Student: A tyrosine sits on a strand of this target, with histidines and basic residues around it. The protein is ADP-ribosyl-(dinitrogen reductase) hydrolase from Xanthomonadales, possibly just one domain of it.

The target sequence is: MIIPEPILAKIGTASHGNVSRREVEECFFNNAGRYATDTRPEHRSHGGSPTYWFVAETNHRRLLKIMFVRDGQDIHLKSAYPAAVHVAELFNRKTK

The starting design, an 80-residue minibinder, is: GYIVIVRIPVPESKASKLLSKLKEVFATLPKENPGISLSFKYEDGQITTTITVKNPDVNKEVVEDIPEVIRDIGEEVLNQ

This is the structural model for those sequences.
């Protein structure tokens, strides 16, 4: 998994809930391999690759929304921030 | 600040149920996100949600999640 330096800086701000690289790694590890697709046009990558997202807990029970893209076998983080209850419910419905 | 508007076509027979559900789901969002407020109303065969963002420092991605949730709830209620 790749976290570009601008993304790491963004998620570490107060507006994104002060999320660390370690917390993102924990969420990927704790996720059961279920991802939703973000179909919003403004979130489409330049190459047409979809953005994926999921909701998972850190090892300290912090619930985060994680957004990423694939580039070959690499995963590139796009964002991470605390998941609201309505967002976690949306994830569960989309990935049943 | 800025405003986001989401409109969902709704038959009058389902408008009250959808309004109540939306108010319930988003009840805590303004407390958890100071500077974001929501209003819901039924008019002209639609439920209009107005999302008002007064604080430019809020996470825009939180704001962008709201329309997706509204549409998902709308689909659930309208397919009952």
């Amino acid at each position: 998994m790749i976290i570009p330096e601008p993304i790491l800086a963004k998620i570490g701000t107060a507006s994104h809930g002060n999320v660390s690289r370690r917390e993102v790694e924990e969420c990927f590890f704790n996720n059961a391999g279920r991802y939703a697709t973000d179909t919003r046009p403004e979130h489409r990558s330049h190459g047409g690759s979809p953005t994926y997202w999921f909701v998972a807990e850190t090892n300290h029970r912090r619930l985060l929304k994680i957004m990423f893209v694939r580039d070959g076998q690499d995963i590139h983080l796009k964002s991470a921030y605390p998941a609201a209850v309505h967002v976690a419910e949306l994830f569960n419905r989309k990935t049943k | 600040g800025y405003i986001v508007i989401v409109r969902i076509p709704v038959p009058e027979s389902k408008a009250s149920k959808l309004l109540s559900k939306l108010k319930e789901v988003f009840a805590t969002l303004p407390k958890e996100n100071p500077g974001i407020s929501l209003s819901f109303k039924y008019e002209d065969g639609q439920i209009t949600t107005t999302i008002t963002v007064k604080n430019p420092d809020v996470n825009k991605e939180v704001v962008e999640d709201i329309p997706e949730v509204i549409r998902d709830i709308g689909e659930e209620v309208l397919n009952q």

How does the binder meet that site?

Tutor: Every structure and outcome here is a computed prediction, untested by experiment. Your tyrosine is the target's Tyr81. The binder lays its second helix across it, while its first helix reaches the target's His86. All mutations are in the binder, and each mutant is compared with the current lead, initially the starting design.

Student: How does a mutant with aspartate in place of Glu61, valine in place of Asp65 and aspartate in place of Glu76 compare?

Tutor: It is predicted to bind far more weakly, with no reliable placement. In the lead, Glu61 forms a salt bridge with target Lys10 and hydrogen bonds with His16 and Ser79. Asp65 pairs with target Arg40 and Lys65, while Glu76 only grazes Arg93. Shorter reach at 61 or lost charge at 65 could be responsible.

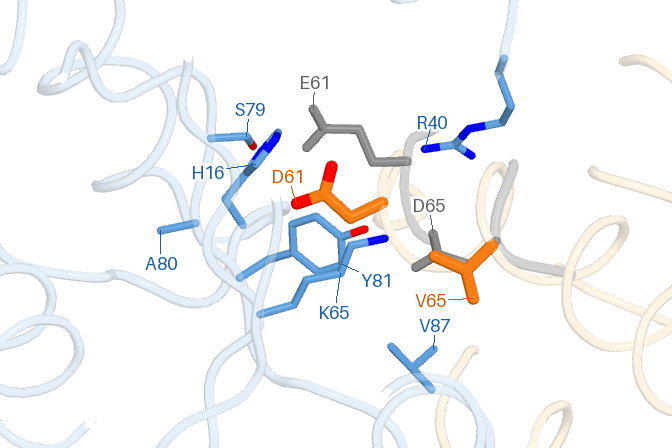
Aspartate 61 and valine 65 overlaid on the earlier pose near target His16, Arg40, Lys65 and Tyr81, with old side chains gray, new ones orange and target residues blue. In every panel, a dashed line is a polar contact in that particular model; some don't hold up in repeat predictions, and the text doesn't count them.

Student: Is arginine in place of Glu61 a gain-of-binding mutation?

Tutor: No, a large loss is predicted, and the docking becomes uncertain. A positive charge replaces the partner of target Lys10, probably turning attraction into repulsion.

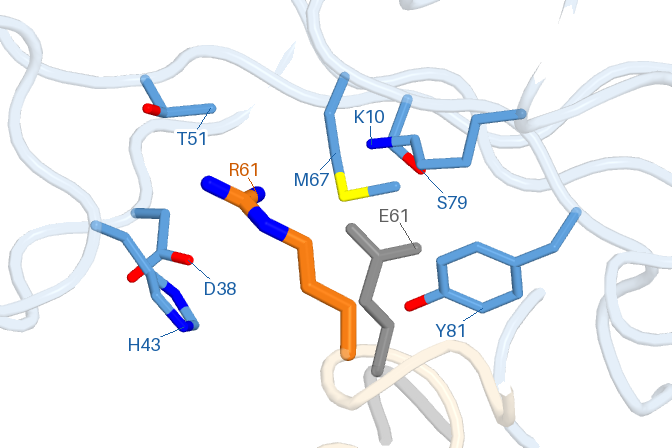
Arginine in place of Glu61, with target Lys10, Ser79 and Tyr81.

Student: Gain, loss or no change from arginine in place of Glu64?

Tutor: A large predicted loss, without a dependable pose. Glu64, on the second helix, lies near the target's like-charged Glu42, so reversal looks attractive. But it also hydrogen-bonds to target His43 and, through backbone, to Arg40. Arginine may suit those neighbours poorly.

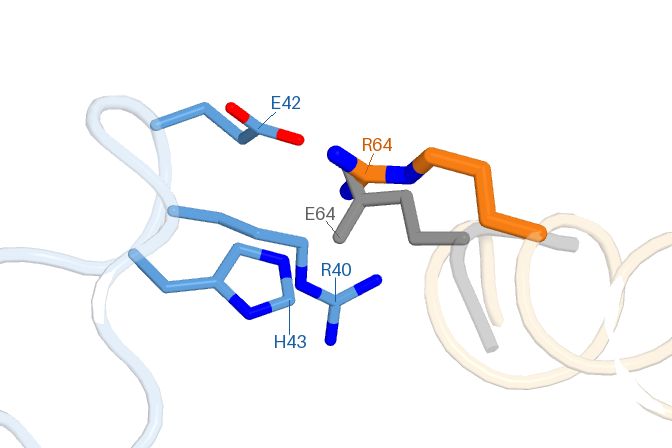
Arginine in place of Glu64, with target Arg40, Glu42 and His43.

Student: Is the mutant with tryptophan in place of Asp65 stronger or weaker?

Tutor: Much weaker in the prediction, which finds no settled fit. Aspartate hydrogen-bonds to target Tyr81 and rests against Val87, besides making its salt bridges. A bulky neutral ring cannot supply that charge and may crowd the spot.

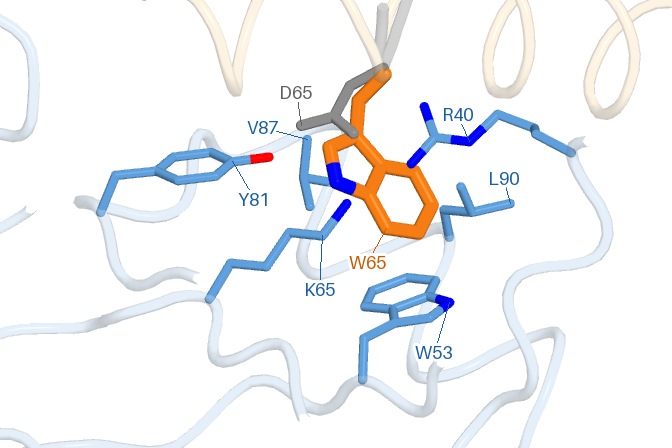
Tryptophan in place of Asp65, overlaid on the earlier pose near target Arg40, Lys65 and Tyr81.

Student: What's the likely effect of glutamine in place of Glu61, phenylalanine in place of Glu68 and glutamine in place of Glu76?

Tutor: A large loss in predicted binding. Gln61 touches target Met67 and Tyr81 but lacks glutamate's salt bridge and hydrogen bonds. Phe68 keeps target Arg40 and adds Leu90, and Gln76 still just brushes Arg93. The binder's Phe26 and Leu29 also leave target His86, and Asp65 loses its bridge to Arg40. No single mutation can be blamed.

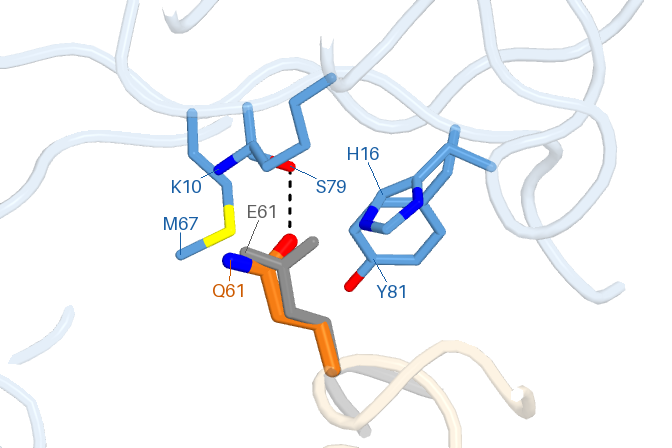
Glutamine in place of Glu61, with target Lys10, His16, Met67 and Tyr81.

Student: Does isoleucine in place of Thr48 favour binding or disfavour it?

Tutor: It strongly disfavours it in the model, and the binder docks differently. Neither residue on this third strand makes lasting contact with the target, so contacts offer no explanation.

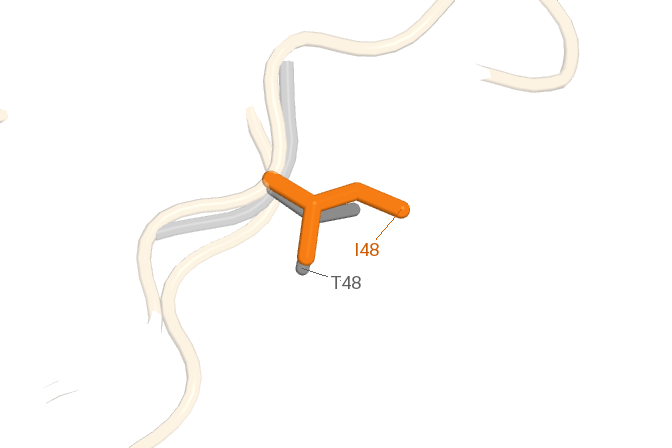
Isoleucine in place of Thr48, with the old binder overlaid on the new pose and no target residue nearby.

Student: How does the mutant with tyrosine in place of Val62 bind?

Tutor: More tightly, by prediction, so it becomes the current lead. Valine on the second helix rests against target Tyr81, whereas tyrosine reaches Ala84. The binder's Glu61 also gains a backbone hydrogen bond with Tyr81, suggesting the helix seats a little differently.

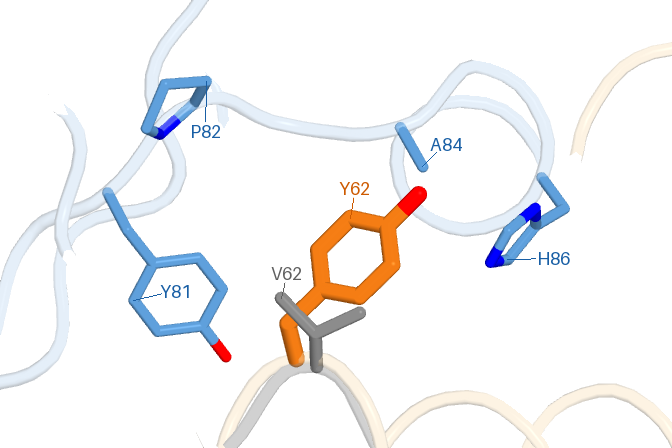
Tyrosine in place of Val62, with target Tyr81, Ala84 and His86.

Student: Does asparagine in place of Asp65 count as a gain?

Tutor: No, predicted binding falls sharply and the placement is unresolved. Asparagine is nearly the same size but cannot form salt bridges with target Arg40 and Lys65. That suggests the charge itself matters.

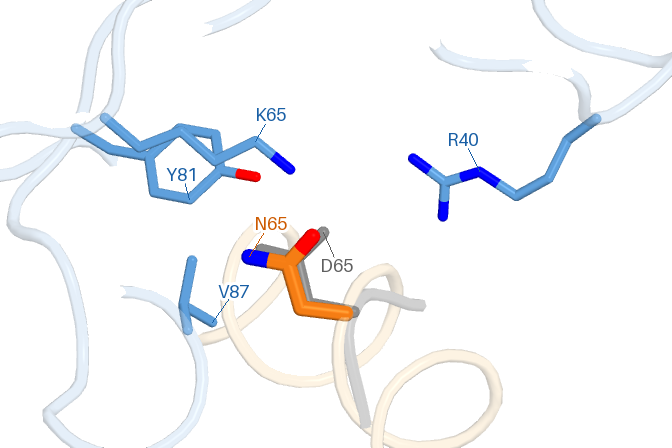
Asparagine in place of Asp65, overlaid on the earlier pose near target Arg40, Lys65 and Tyr81.

Student: Gain, loss or no change from leucine in place of Phe26?

Tutor: A heavy computed loss, with no trustworthy pose. Phe26, on the first helix, lies against target His86. Leucine may cover that ring less well, or support the binder's own fold less well.

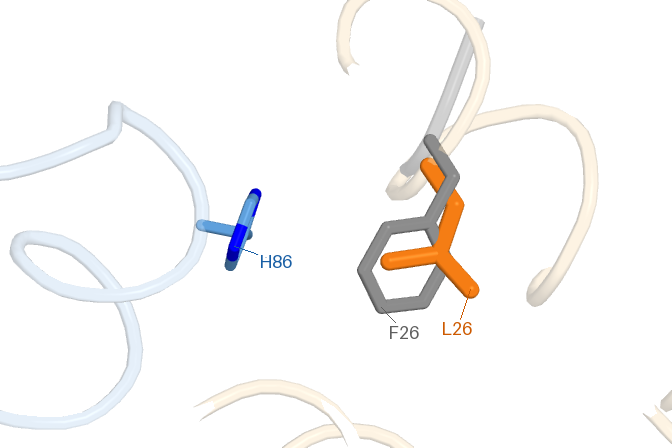
Leucine in place of Phe26, overlaid on the earlier pose near target His86.

Student: Stronger or weaker with aspartate in place of Asn59?

Tutor: Far weaker, as modelled. This loop residue keeps its hydrogen bond to target His16 but stops nestling against His16 and Tyr81, and Glu61 loses its backbone bond to Tyr81. Another acid so near Glu61 may unsettle the loop.

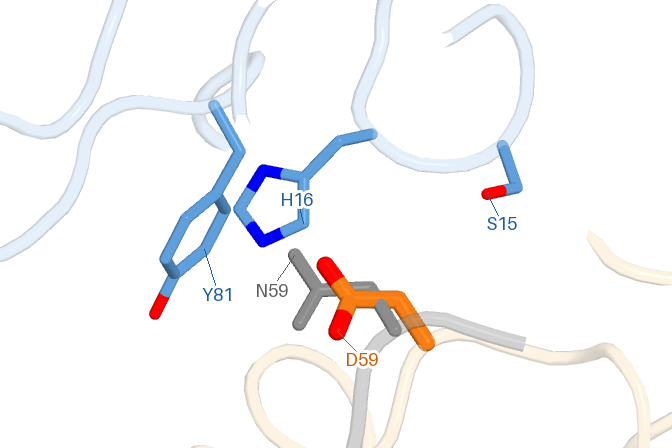
Aspartate in place of Asn59, with target Ser15, His16 and Tyr81.

Student: What should I expect from methionine in place of Ile66?

Tutor: Expect a large loss. Both residues only skim target His86, but other contacts move. The binder's Leu29 leaves His86, and Glu68 trades target Arg40 for Leu90 and a salt bridge with Lys94. Perhaps isoleucine helps position the second helix.

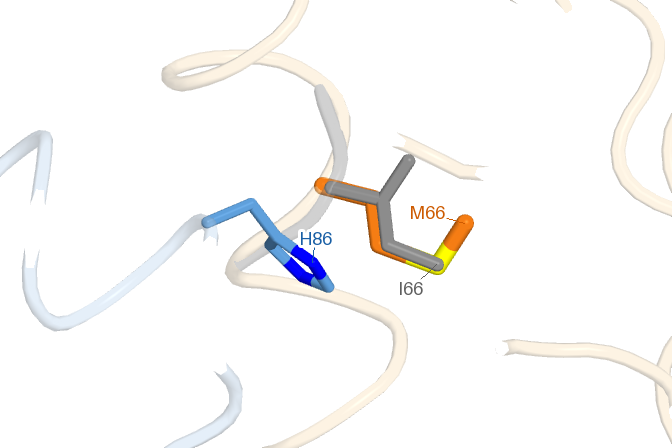
Methionine in place of Ile66, with target His86.

Student: Does leucine in place of Tyr62 favour binding?

Tutor: It is predicted to disfavour it greatly. Leucine gives up target Ala84 and hardly reaches Tyr81. The binder's Leu29, Asp65 and Val69 lose contact with target His86, Val87 and Leu90 respectively, although Asp72 gains packing against Arg93. Shape seems to matter here, beyond being hydrophobic.

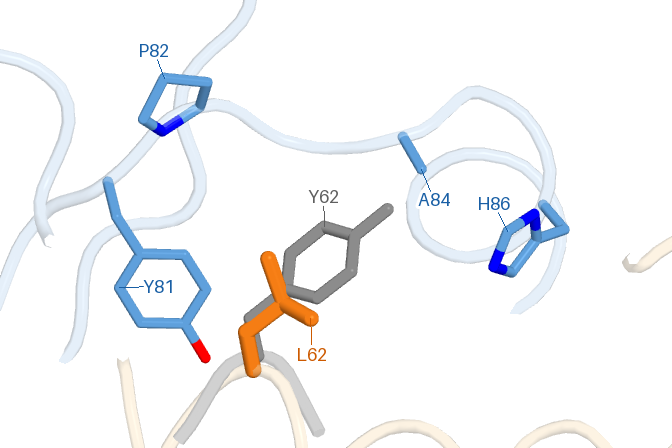
Leucine in place of Tyr62, with target Tyr81, Ala84 and His86.

Student: How does valine in place of Ile5 compare?

Tutor: Predicted binding is about the same, and the current lead stays. Neither side chain on this first strand holds a contact with the target.

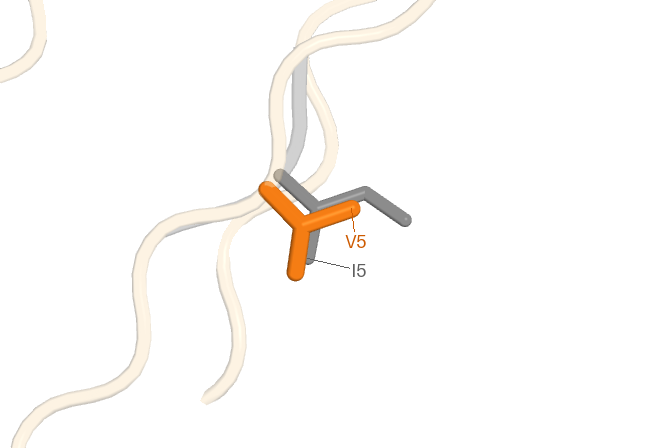
Valine in place of Ile5, with no target residue nearby.

Student: Is there a gain with alanine in place of Phe26, tryptophan in place of Tyr62 and histidine in place of Asp65?

Tutor: No, the model gives a large loss and no convincing complex. The mutant removes the ring against target His86, enlarges the one against Ala84, and drops the acid facing Arg40 and Lys65. Their separate effects are unknown.

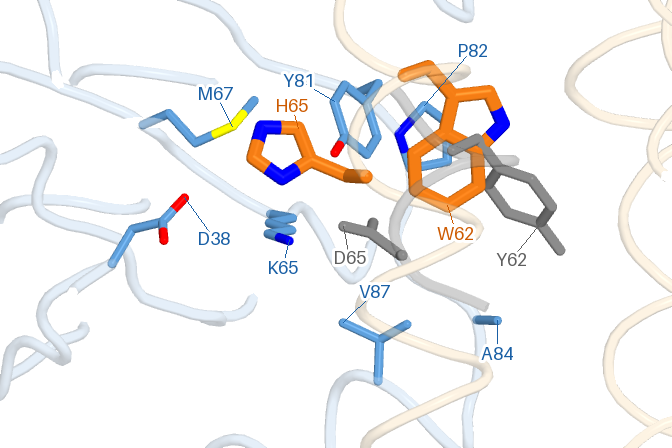
Histidine 65 and tryptophan 62, with target Lys65, Tyr81 and Ala84.

Student: Gain, loss or no change from leucine in place of Glu76?

Tutor: A large predicted loss, with the docking left in doubt. Glu76, late in the second helix, scarcely meets target Arg93, so direct contacts don't account for it.

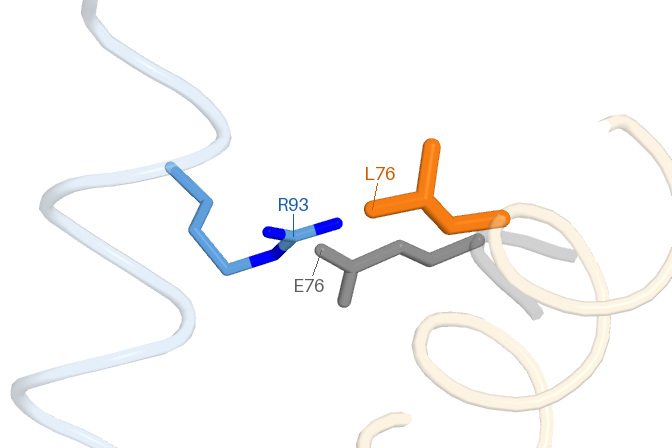
Leucine in place of Glu76, overlaid on the earlier pose near target Arg93.

Student: Stronger or weaker with arginine in place of Glu61, tyrosine in place of Asp65 and arginine in place of Asp72?

Tutor: Much weaker by prediction, with no dependable placement. The original acids pair with target Lys10, with Arg40 and Lys65, and with Arg93, respectively. The mutant probably presents positive charge to an already positive surface.

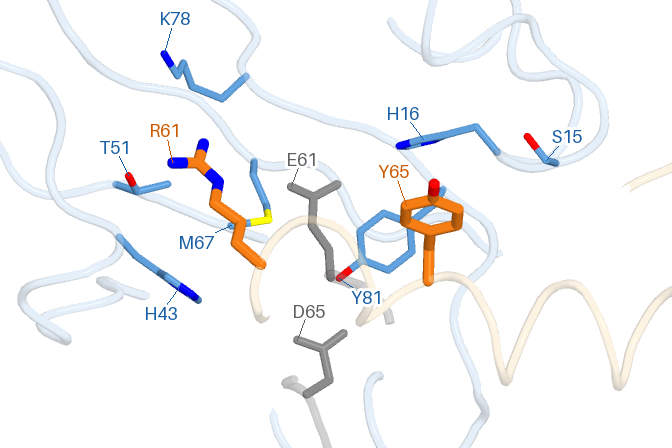
Arginine 61 and tyrosine 65, with target His16, His43 and Tyr81.

Student: What's the likely effect of asparagine in place of Leu29, isoleucine in place of Pro67 and tryptophan in place of Glu68?

Tutor: A predicted gain, and this mutant becomes the current lead. Glu68 touches only target Arg40, whereas Trp68 spreads across Asp38, Arg40, Trp53, Leu90 and Lys94. A broad ring suits both hydrophobic residues and the carbon stems of charged ones. Asn29 gives up target His86, and position 67 stays off the interface, though removing proline may steady the helix. Tyr62 now touches and hydrogen-bonds to His86, Asp65 leans on Tyr81, and Glu61 loses its backbone bond. Tryptophan is a plausible contributor, but the mutations come together.

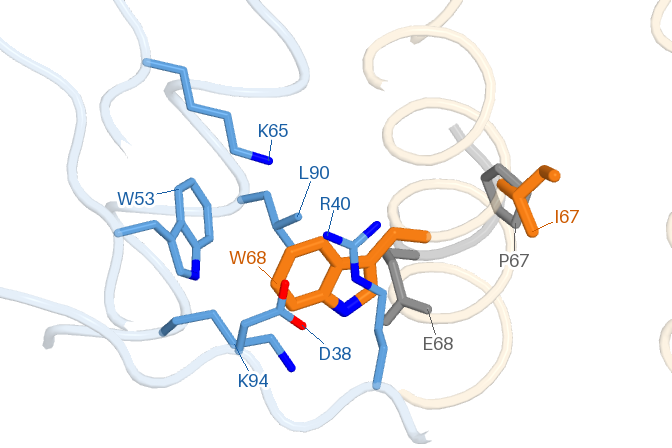
Tryptophan 68 and isoleucine 67, with target Asp38, Arg40, Trp53, Leu90 and Lys94.

Student: Does valine in place of Tyr62 favour binding or disfavour it?

Tutor: It favours it in the model, giving a new current lead. Valine gives up target Ala84 and His86 and returns to Tyr81. Tyrosine wins the earlier comparison, so the preference apparently depends on the mutations at 29, 67 and 68. The contacts don't show why.

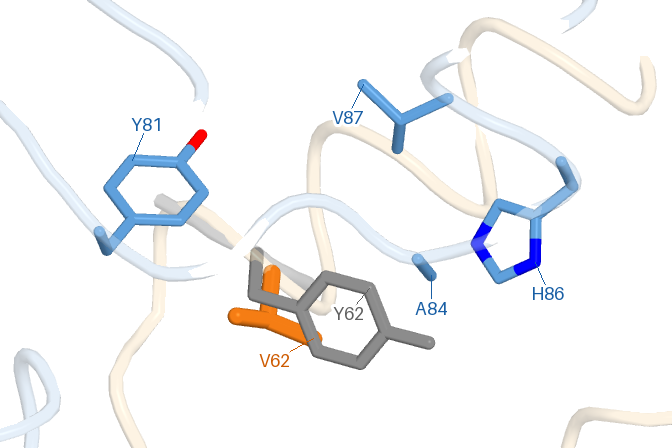
Valine in place of Tyr62, with target Tyr81, Ala84 and His86.

Student: How does a mutant with arginine in place of Glu32, valine in place of Glu61 and phenylalanine in place of Val69 bind?

Tutor: Far more weakly, the prediction says, with no clear docking. In the lead, Glu32 on the first helix touches target Ala84 and Val85 and hydrogen-bonds to the Val85 backbone. Val69 fits against target His86 and Leu90, where phenylalanine may be too large. Valine at 61 cannot keep glutamate's polar bonds. Any of these could contribute.

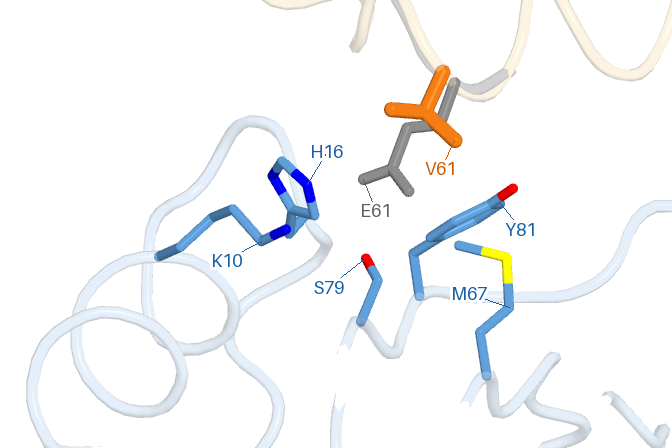
Valine in place of Glu61, overlaid on the earlier pose near target Lys10, His16 and Ser79.

Student: Which design is best overall?

Tutor: The one carrying Asn29, Ile67 and Trp68, with Val62 restored. Its predicted binding is far better than the starting design's, and its interface is modelled with confidence.

Its sequence is: GYIVIVRIPVPESKASKLLSKLKEVFATNPKENPGISLSFKYEDGQITTTITVKNPDVNKEVVEDIIWVIRDIGEEVLNQ

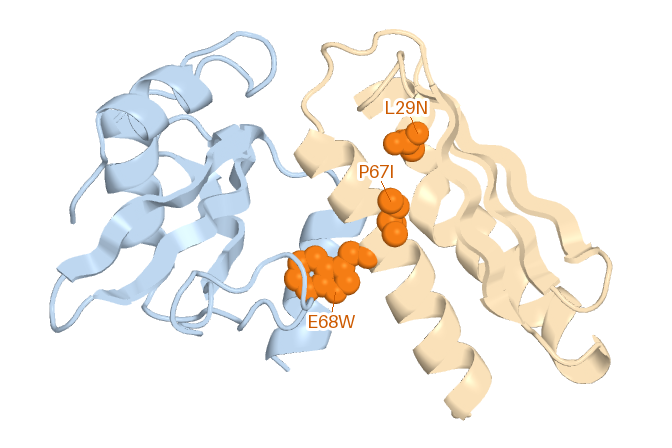
The whole final complex, with the target pale blue, the binder pale orange and side chains that differ from the start as orange spheres.

Student: So what does this target want from a binder?

Tutor: The predictions favour a helix that presents acids to its basic residues: Glu61 for target Lys10, His16 and Ser79, Asp65 for target Lys65 and Tyr81, and Asp72 for target Arg93 and Lys94. Glu64 adds a hydrogen bond to target His43, and neutral Asn59 meets His16.

Between the acids, the best design places a broad aromatic, Trp68, against target Trp53 and Leu90, and compact valines at 62 and 69 against Tyr81 and the His86 helix. From the binder's first helix, Phe26 covers target His86 and Glu32 meets Val85.

The predictions argue against removing the negative charge at 61 or 65, arginine at 64, aspartate at 59, and leucine at 26 or 62. Positions 48, 66 and 76 also call for caution, since changes there can be costly despite little or no target contact.